User: What surface does this nanobody cover on its target, a bacterial DUF6265 domain-containing protein?

Target: MKNLLIPFLFVLCLQANAQENKPTIDDLNFLRGYWVGDGFGGVSEEVWMPASLGRMNGIYKHMKDDQTTFMEFMDIFTVNDTIRLRLKHFNPDMTGWEEKDKYVTFTLQSVEPNKAIFKGLIYELVDPNYLKVSLKLKQKDGSVNTEVFNFRRKTL

Starting nanobody: QVQLQESGGGLVQAGGSLRLSCAASGRGSLIPFMGWYRQAPGKERELVATILRSGYTDYADSVRGRFTIARDNAKNTVYLQMNSLNPEDTAVYYCNARAHDLEDGILYNYWGQGTQVTVSS

Predicted structure:
């Protein structure tokens, strides 16, 4: 009597874990460049330098009525295998808003080709010259409104 | 994490003035974005004026030139000076602040309980 053995072990071997999909700062390189768009009822500029030494830095400027209304310095970095975007706000005269050891910080939740999803902040390169940025605004009733920045790439 | 307390509402005759105040508490540092909204019976809540920590101000067209927003950063307090009031200004006025949460970066809207302004003709 001959038993047919189905190699059940081969089915388990085909389920090997995908272990190599942690986001890196390089996955955010689509942000690089100079961007001009809208937001908060005004004009926004955003600049990102290329990733260097495991870090990306950027500047944001908001303008309305032909005036700069505030600026941000932005820093994307890794801590404990978690990517974070932190920033400080400044007046046009460079007086800071946050205390010296305080930041606004967004934690990266996921990344896709041309899309970075931070908690409360989404960057999406819709096409090579269109960067859509979405900032969540949470209400007391738990509902979420979104401030959208429609950025076009510009040459420096 | 931010509590807002309005004061200064009341009844006033057309052509009169009122000054609203709103004190923010529950956070040890500044509040970056403050403003005033209003809601008349049967209408949507609408923007009146905003002020940034930088001192930049913005106004709804219906109040520009009549209302002035100001803030005292040391007291975390925002003011609305309302001049040349007319009956269409009758509404509940709400203090608004916007601030990022300390733990998650999400931008939150905070609201006061509202103060009634009634302009009689």
């Amino acid at each position: 009597m001959k038993n047919l053995l189905i190699p059940f072990l081969f089915v388990l071997c085909l389920q090997a874990n995908a272990q190599e999909n942690k986001p890196t700062i390089d996955d955010l390189n689509f942000l690089r460049g100079y961007w001009v768009g809208d937001g908060f009822g005004g004009v926004s500029e955003e600049v990102w330098m290329p990733a260097s030494l495991g870090r990306m830095n950027g500047i944001y400027k908001h303008m309305k009525d032909d005036q700069t209304t505030f600026m941000e310095f932005m820093d994307i970095f890794t801590v404990n295998d978690t990517i974070r975007l932190r920033l400080k706000h400044f007046n046009p005269d460079m007086t800071g808003w946050e205390e010296k050891d305080k930041y606004v910080t967004f934690t990266l939740q996921s990344v896709e080709p041309n899309k970075a999803i931070f908690k409360g902040l989404i960057y999406e390169l819709v096409d090579p010259n269109y960067l859509k940025v979405s900032l969540k605004l949470k209400q007391k009733d738990g509902s979420v409104n979104t401030e959208v920045f429609n950025f076009r790439r510009k040459t420096l | 994490q931010v509590q807002l307390q309005e004061s200064g509402g009341g009844l006033v005759q057309a052509g009169g003035s009122l000054r609203l105040s709103c004190a923010a508490s529950g956070r040890g540092s500044l509040i970056p974005f403050m403003g005033w909204y209003r809601q008349a019976p049967g209408k949507e809540r609408e923007l009146v004026a905003t002020i940034l920590r930088s001192g930049y101000t913005d106004y709804a067209d219906s109040v520009r030139g009549r209302f002035t927003i100001a803030r005292d950063n040391a007291k975390n307090t925002v003011y609305l000076q309302m001049n040349s009031l007319n009956p269409e200004d009758t509404a509940v006025y709400y203090c608004n602040a916007r601030a990022h949460d300390l733990e998650d970066g999400i931008l939150y809207n905070y609201w006061g309980q509202g103060t009634q302004v009634t302009v009689s003709s």

Reply: Mostly strands and their adjoining loops. CDR1 and CDR2 meet target Trp97, CDR2 also covers target Lys64 and Thr69, and CDR3 runs alongside target Leu137 to Gln139. Numbering is sequential along each chain. All structures and binding effects here are computed, with nothing measured.

User: The first step edits CDR2: Arg53→Tyr, Tyr56→Phe and Asp58→Glu. Arg53 touches target Trp97, Tyr56 hydrogen-bonds to target Asp65, and Asp58 forms a salt bridge with target Lys64. True or false: these edits favor binding.

Reply: True, as predicted, and this becomes the working design. Tyr53 lies against target Trp97. Phe56 loses the hydrogen bond but still touches target Lys64, Gln67 and Thr69, while Glu58 keeps the salt bridge and adds packing. Closer fit may explain the gain, though no edit can be credited alone.

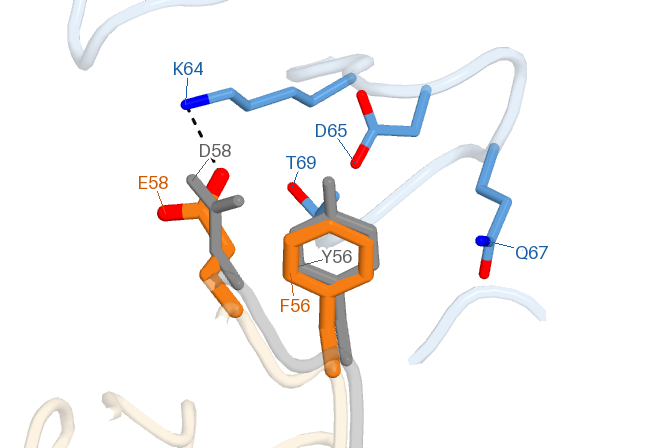
Tyr56→Phe and Asp58→Glu near target Lys64, Asp65, Gln67 and Thr69, with old side chains gray, new ones orange and target residues blue. Throughout, dashed lines are the polar contacts of just the one model drawn; a bond that most other predictions lack is treated as absent in the text.

User: In CDR3, Asp104 forms a salt bridge with target Lys119. Does Asp104→Leu make the binder stick better?

Reply: No, predicted binding is worse, so Asp104 stays. Leucine holds target Lys119 only through a backbone hydrogen bond. Despite new contacts elsewhere, a greasy side chain may be a poor neighbor for that lysine.

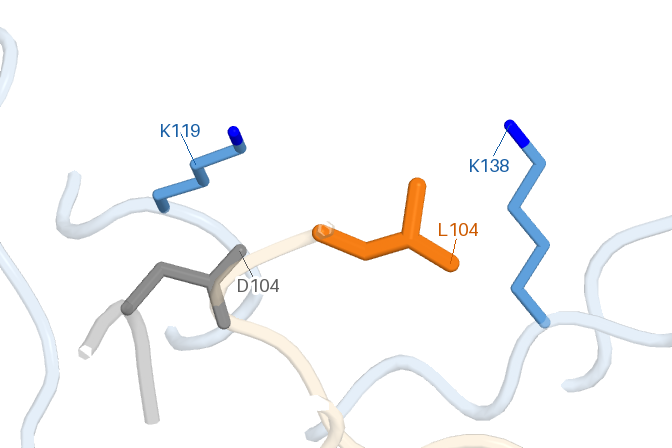
Asp104→Leu near target Lys119 and Lys138, with the old binder laid onto the new pose.

User: Glu58 pairs with target Lys64. With Glu58→Phe, would the binder hold on more firmly?

Reply: No, less firmly in the model, so Glu58 stays. The ring touches target Lys64 but cannot form a salt bridge, which is the likely cost.

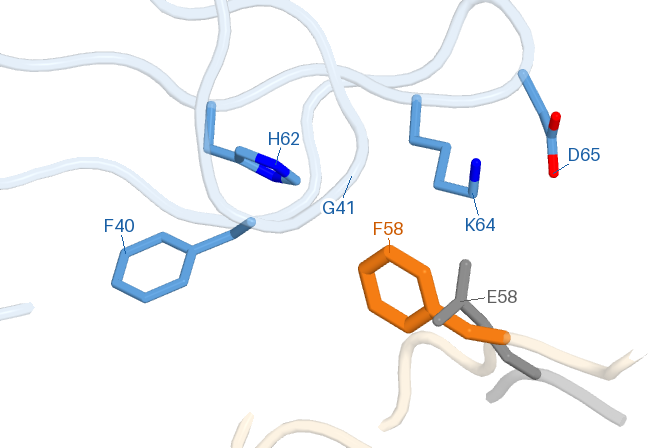
Glu58→Phe near target Phe40, His62, Lys64 and Asp65.

User: Tyr53 rests against target Trp97. Is the Tyr53→Phe variant worse at binding than the working design?

Reply: No, it is predicted to be equivalent, and Tyr53 stays. Phenylalanine keeps that contact, suggesting the ring matters more than its hydroxyl.

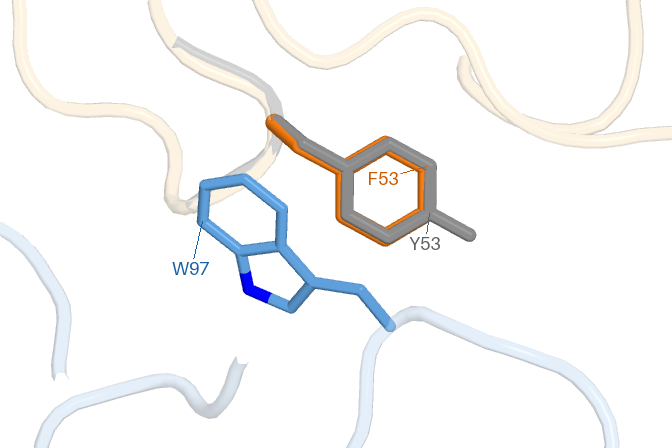
Tyr53→Phe beside target Trp97.

User: In CDR3, Leu107 touches target Leu137 and shares a backbone hydrogen bond with target Lys138. True or false: Leu107→Val favors binding.

Reply: False; it is expected to weaken binding, so Leu107 stays. Valine keeps both interactions and adds others with target Leu135 and Lys136, so the contacts do not explain the loss.

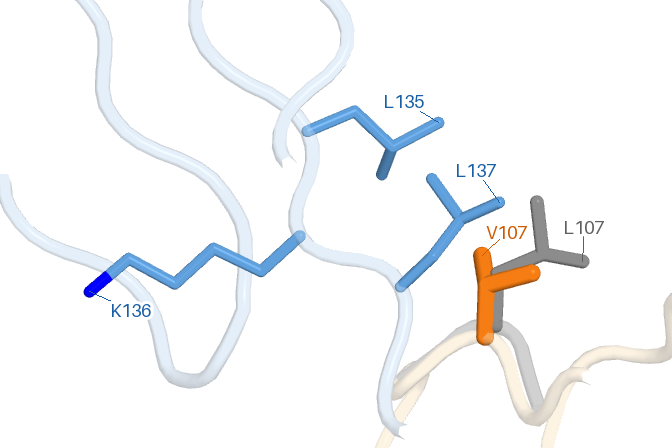
Leu107→Val near target Leu135, Lys136 and Leu137.

User: Back at the ring against target Trp97, does Tyr53→Ser improve binding?

Reply: No, predicted binding is far worse, and Tyr53 stays. Serine hydrogen-bonds to target Asn91 and Trp97, while binder Ser54 loses its bond to the backbone of target Thr69. Small polar contacts apparently cannot replace broad packing against tryptophan.

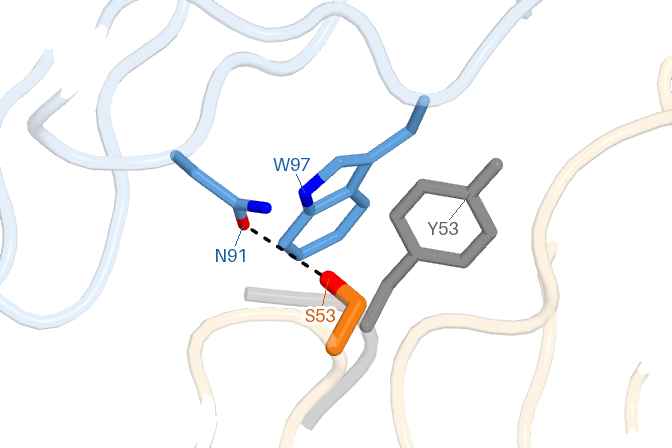
Tyr53→Ser near target Asn91 and Trp97.

User: Would Asp104→His, at the salt bridge to target Lys119, give a firmer hold?

Reply: No, the modelled hold is about as firm, and Asp104 stays. Histidine leans against the lysine without a salt bridge. That bridge therefore seems dispensable, and leucine may instead have suffered from lacking polarity or side-chain contact.

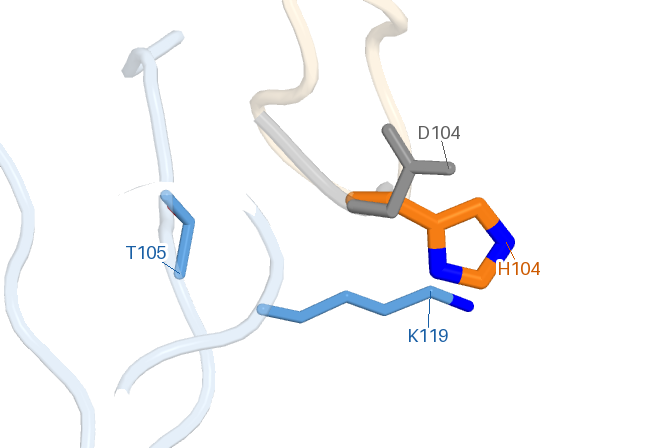
Asp104→His near target Thr105 and Lys119.

User: Binder Gly105, in CDR3, only grazes target Val104, Thr105 and Phe106. Is Gly105→Gln worse for binding?

Reply: No, it is predicted to be better and joins the working design. Glutamine lies along target Thr105 and Phe106 and hydrogen-bonds to both backbone and side chain of target Thr107. It probably fills unused space while giving its amide polar partners. Binder Asp104 now meets target Lys119 through a backbone hydrogen bond.

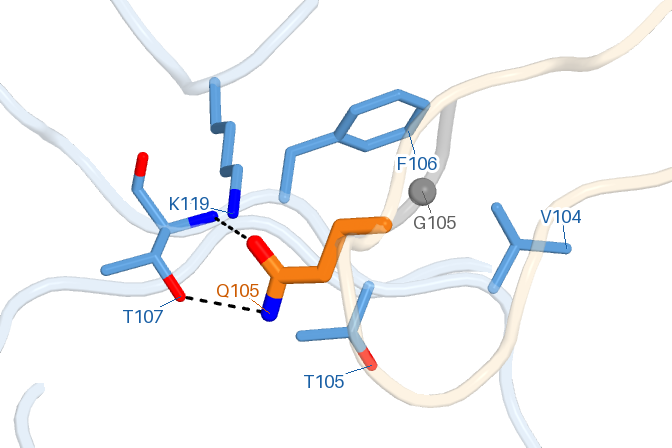
Gly105→Gln near target Val104, Thr105, Phe106 and Thr107.

User: Leu30, in CDR1, touches target Trp97 and Glu98, Tyr53 shares that tryptophan, and Asp104 bonds to target Lys119. True or false: combining Leu30→Met, Tyr53→Arg and Asp104→Tyr favors binding.

Reply: False; predicted binding is far worse, and none is kept. The model cannot place this variant reliably, so its contacts offer no explanation and no single edit can be blamed.

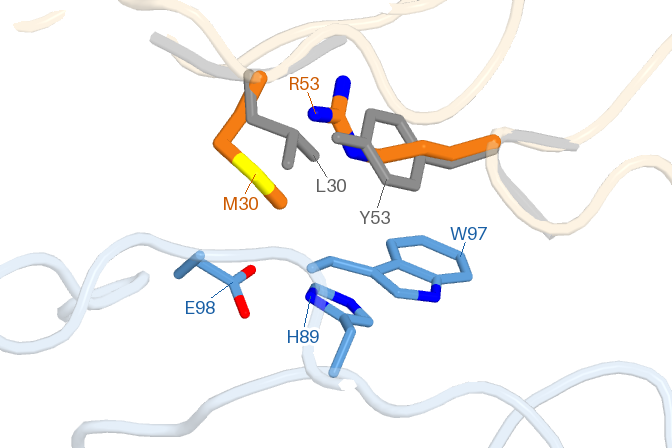
Leu30→Met and Tyr53→Arg near target His89, Trp97 and Glu98, with the variant laid onto the earlier pose.

User: Leu30 meets target Trp97 and Glu98, Phe56 covers target Lys64, Gln67 and Thr69, and Gln105 reaches target Thr107. Do Leu30→Phe, Phe56→Tyr and Gln105→Ser together make the binder stick better?

Reply: No, computed binding is much worse, so all are dropped. Phe30 keeps leucine's partners, Tyr56 trades target Lys64 for a hydrogen bond to Asp65, and Ser105 contacts target Thr105 but loses Phe106 and Thr107. Serine's short reach may contribute, though this step does not isolate it.

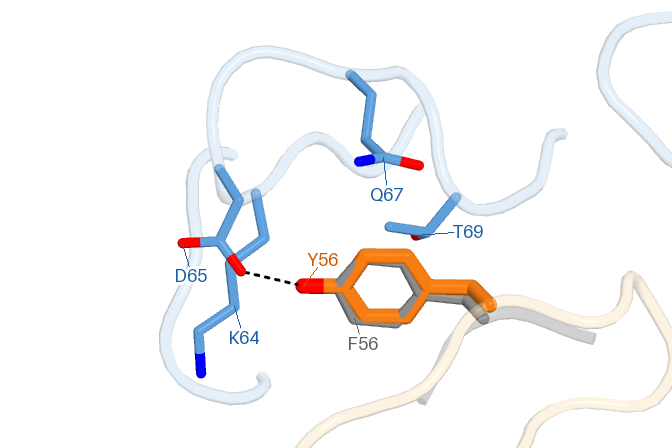
Phe56→Tyr near target Lys64, Asp65, Gln67 and Thr69.

User: Ser54 contacts target Thr69 and Trp97, His100 in CDR3 touches target Val104 and Phe106, and Gln105 bonds to target Thr107. Would Ser54→Tyr, His100→Phe and Gln105→Trp tighten the hold?

Reply: No, the predicted hold is far weaker, and none is carried forward. No trustworthy arrangement of the complex emerges. Three larger side chains could crowd the interface, but that is conjecture.

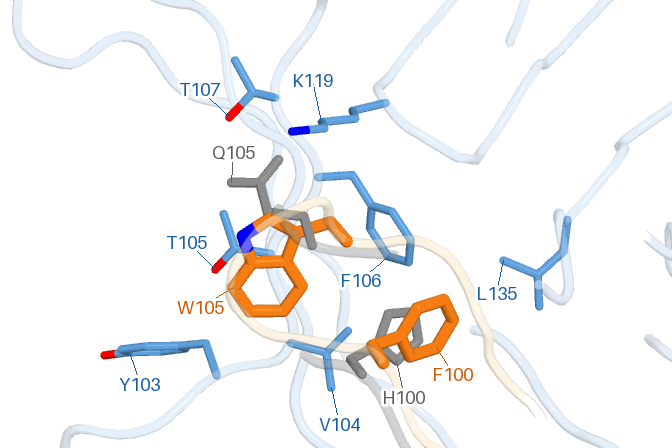
Gln105→Trp and His100→Phe near target Val104, Phe106 and Thr107, with the variant laid onto the earlier pose.

User: Ser29, in CDR1, has no lasting contact with the target. Is the Ser29→Phe variant worse at binding?

Reply: No, it is predicted to bind better and becomes the working design. Phe29 has no consistent partner either, but binder Tyr53 gains a hydrogen bond to the backbone of target Trp97, and binder Leu102 meets target Val104. Binder His100 loses target Phe106. The benefit may be indirect, through loop shape.

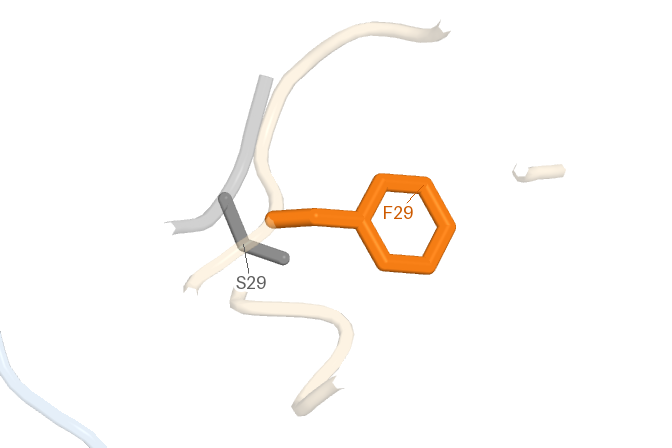
Ser29→Phe, with no target residue close enough to draw.

User: Leu102, in CDR3, now touches target Val104. True or false: Leu102→His favors binding.

Reply: False; modelled binding weakens, so Leu102 stays. Histidine finds no stable partner, and several other contacts shift. Losing the hydrophobic match with valine plausibly contributes.

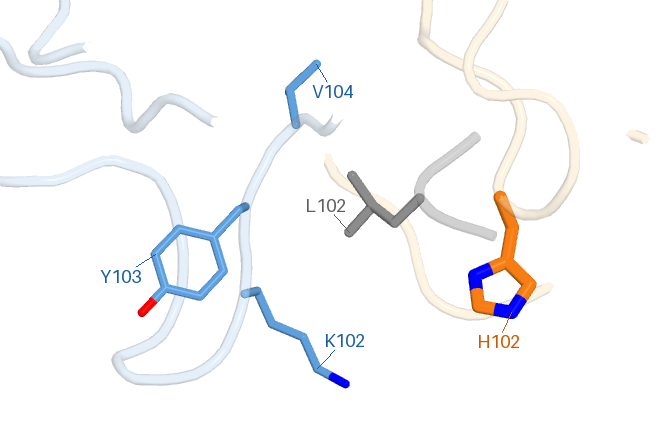
Leu102→His near target Lys102, Tyr103 and Val104.

User: Leu52, in CDR2, brushes target Thr69 and Phe70, Leu102 meets target Val104, and Asp104 bonds to target Lys119. Do Leu52→His, Leu102→Ile and Asp104→Trp improve binding?

Reply: No, binding is predicted to be far worse, and the working design stands. The variant's placement is too uncertain to reveal a cause.

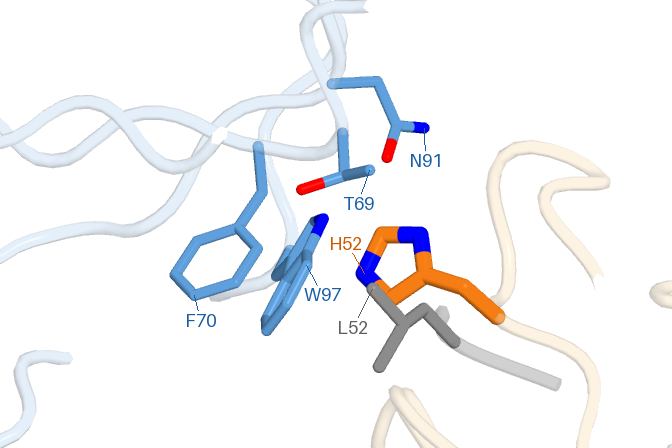
Leu52→His near target Thr69, Phe70, Asn91 and Trp97.

User: Would Leu52→Phe alone, at that glancing contact with target Thr69 and Phe70, hold more firmly?

Reply: No, about as firmly in the prediction, so Leu52 stays. The ring settles against target His62, Thr69 and Phe70. There seems to be room for it, but added contact brings no clear gain.

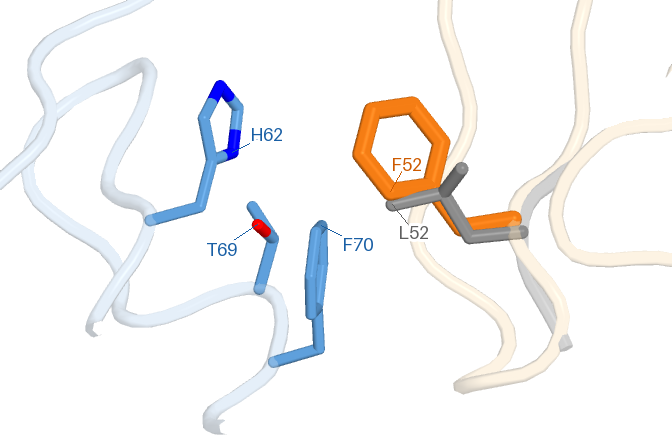
Leu52→Phe near target His62, Thr69 and Phe70.

User: Tyr108, in CDR3, lies against target Lys138. Is Tyr108→Phe worse for binding?

Reply: Yes, it is predicted to be far worse, so Tyr108 stays. The ring still touches target Lys138, while binder Leu102 loses target Val104. The hydroxyl appears important, though the contacts do not explain so large a drop.

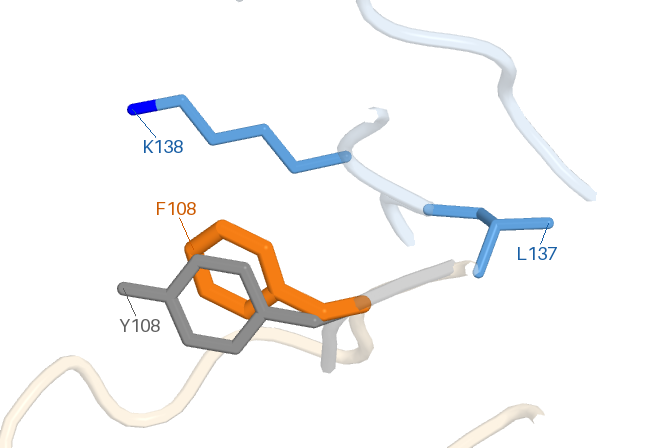
Tyr108→Phe near target Leu137 and Lys138.

User: Which design is best overall?

Reply: The one carrying Ser29→Phe, Arg53→Tyr, Tyr56→Phe, Asp58→Glu and Gly105→Gln. It is predicted to bind far better than the start, with a confidently modelled interface.

Final nanobody: QVQLQESGGGLVQAGGSLRLSCAASGRGFLIPFMGWYRQAPGKERELVATILYSGFTEYADSVRGRFTIARDNAKNTVYLQMNSLNPEDTAVYYCNARAHDLEDQILYNYWGQGTQVTVSS

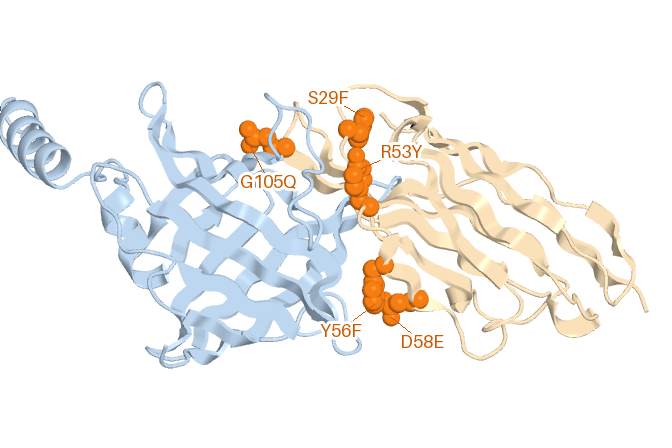
The final complex, with the target pale blue, the binder pale orange and side chains that differ from the start as orange spheres.

User: What does this target want from a binder?

Reply: The predictions favor an aromatic ring at binder position 53 against target Trp97, which binder Leu30 and Pro32 also touch. Nearby, they favor an acid at binder position 58 facing target Lys64, with Phe56 alongside, though its own contribution is never isolated.

In CDR3, they favor a long polar Gln105 reaching target Thr107, a hydrophobic Leu102 on target Val104, and Leu107 and Tyr108 along the strand where binder Leu107 and Asn109 make backbone bonds to target Lys138. Binder Phe29 appears to help indirectly.

They argue against serine at binder position 53, phenylalanine at 58 or 108, histidine at 102, leucine at 104 and valine at 107. Neither extra contacts nor a conservative swap guarantees good predicted binding: removing a hydroxyl is harmless at 53 and very costly at 108.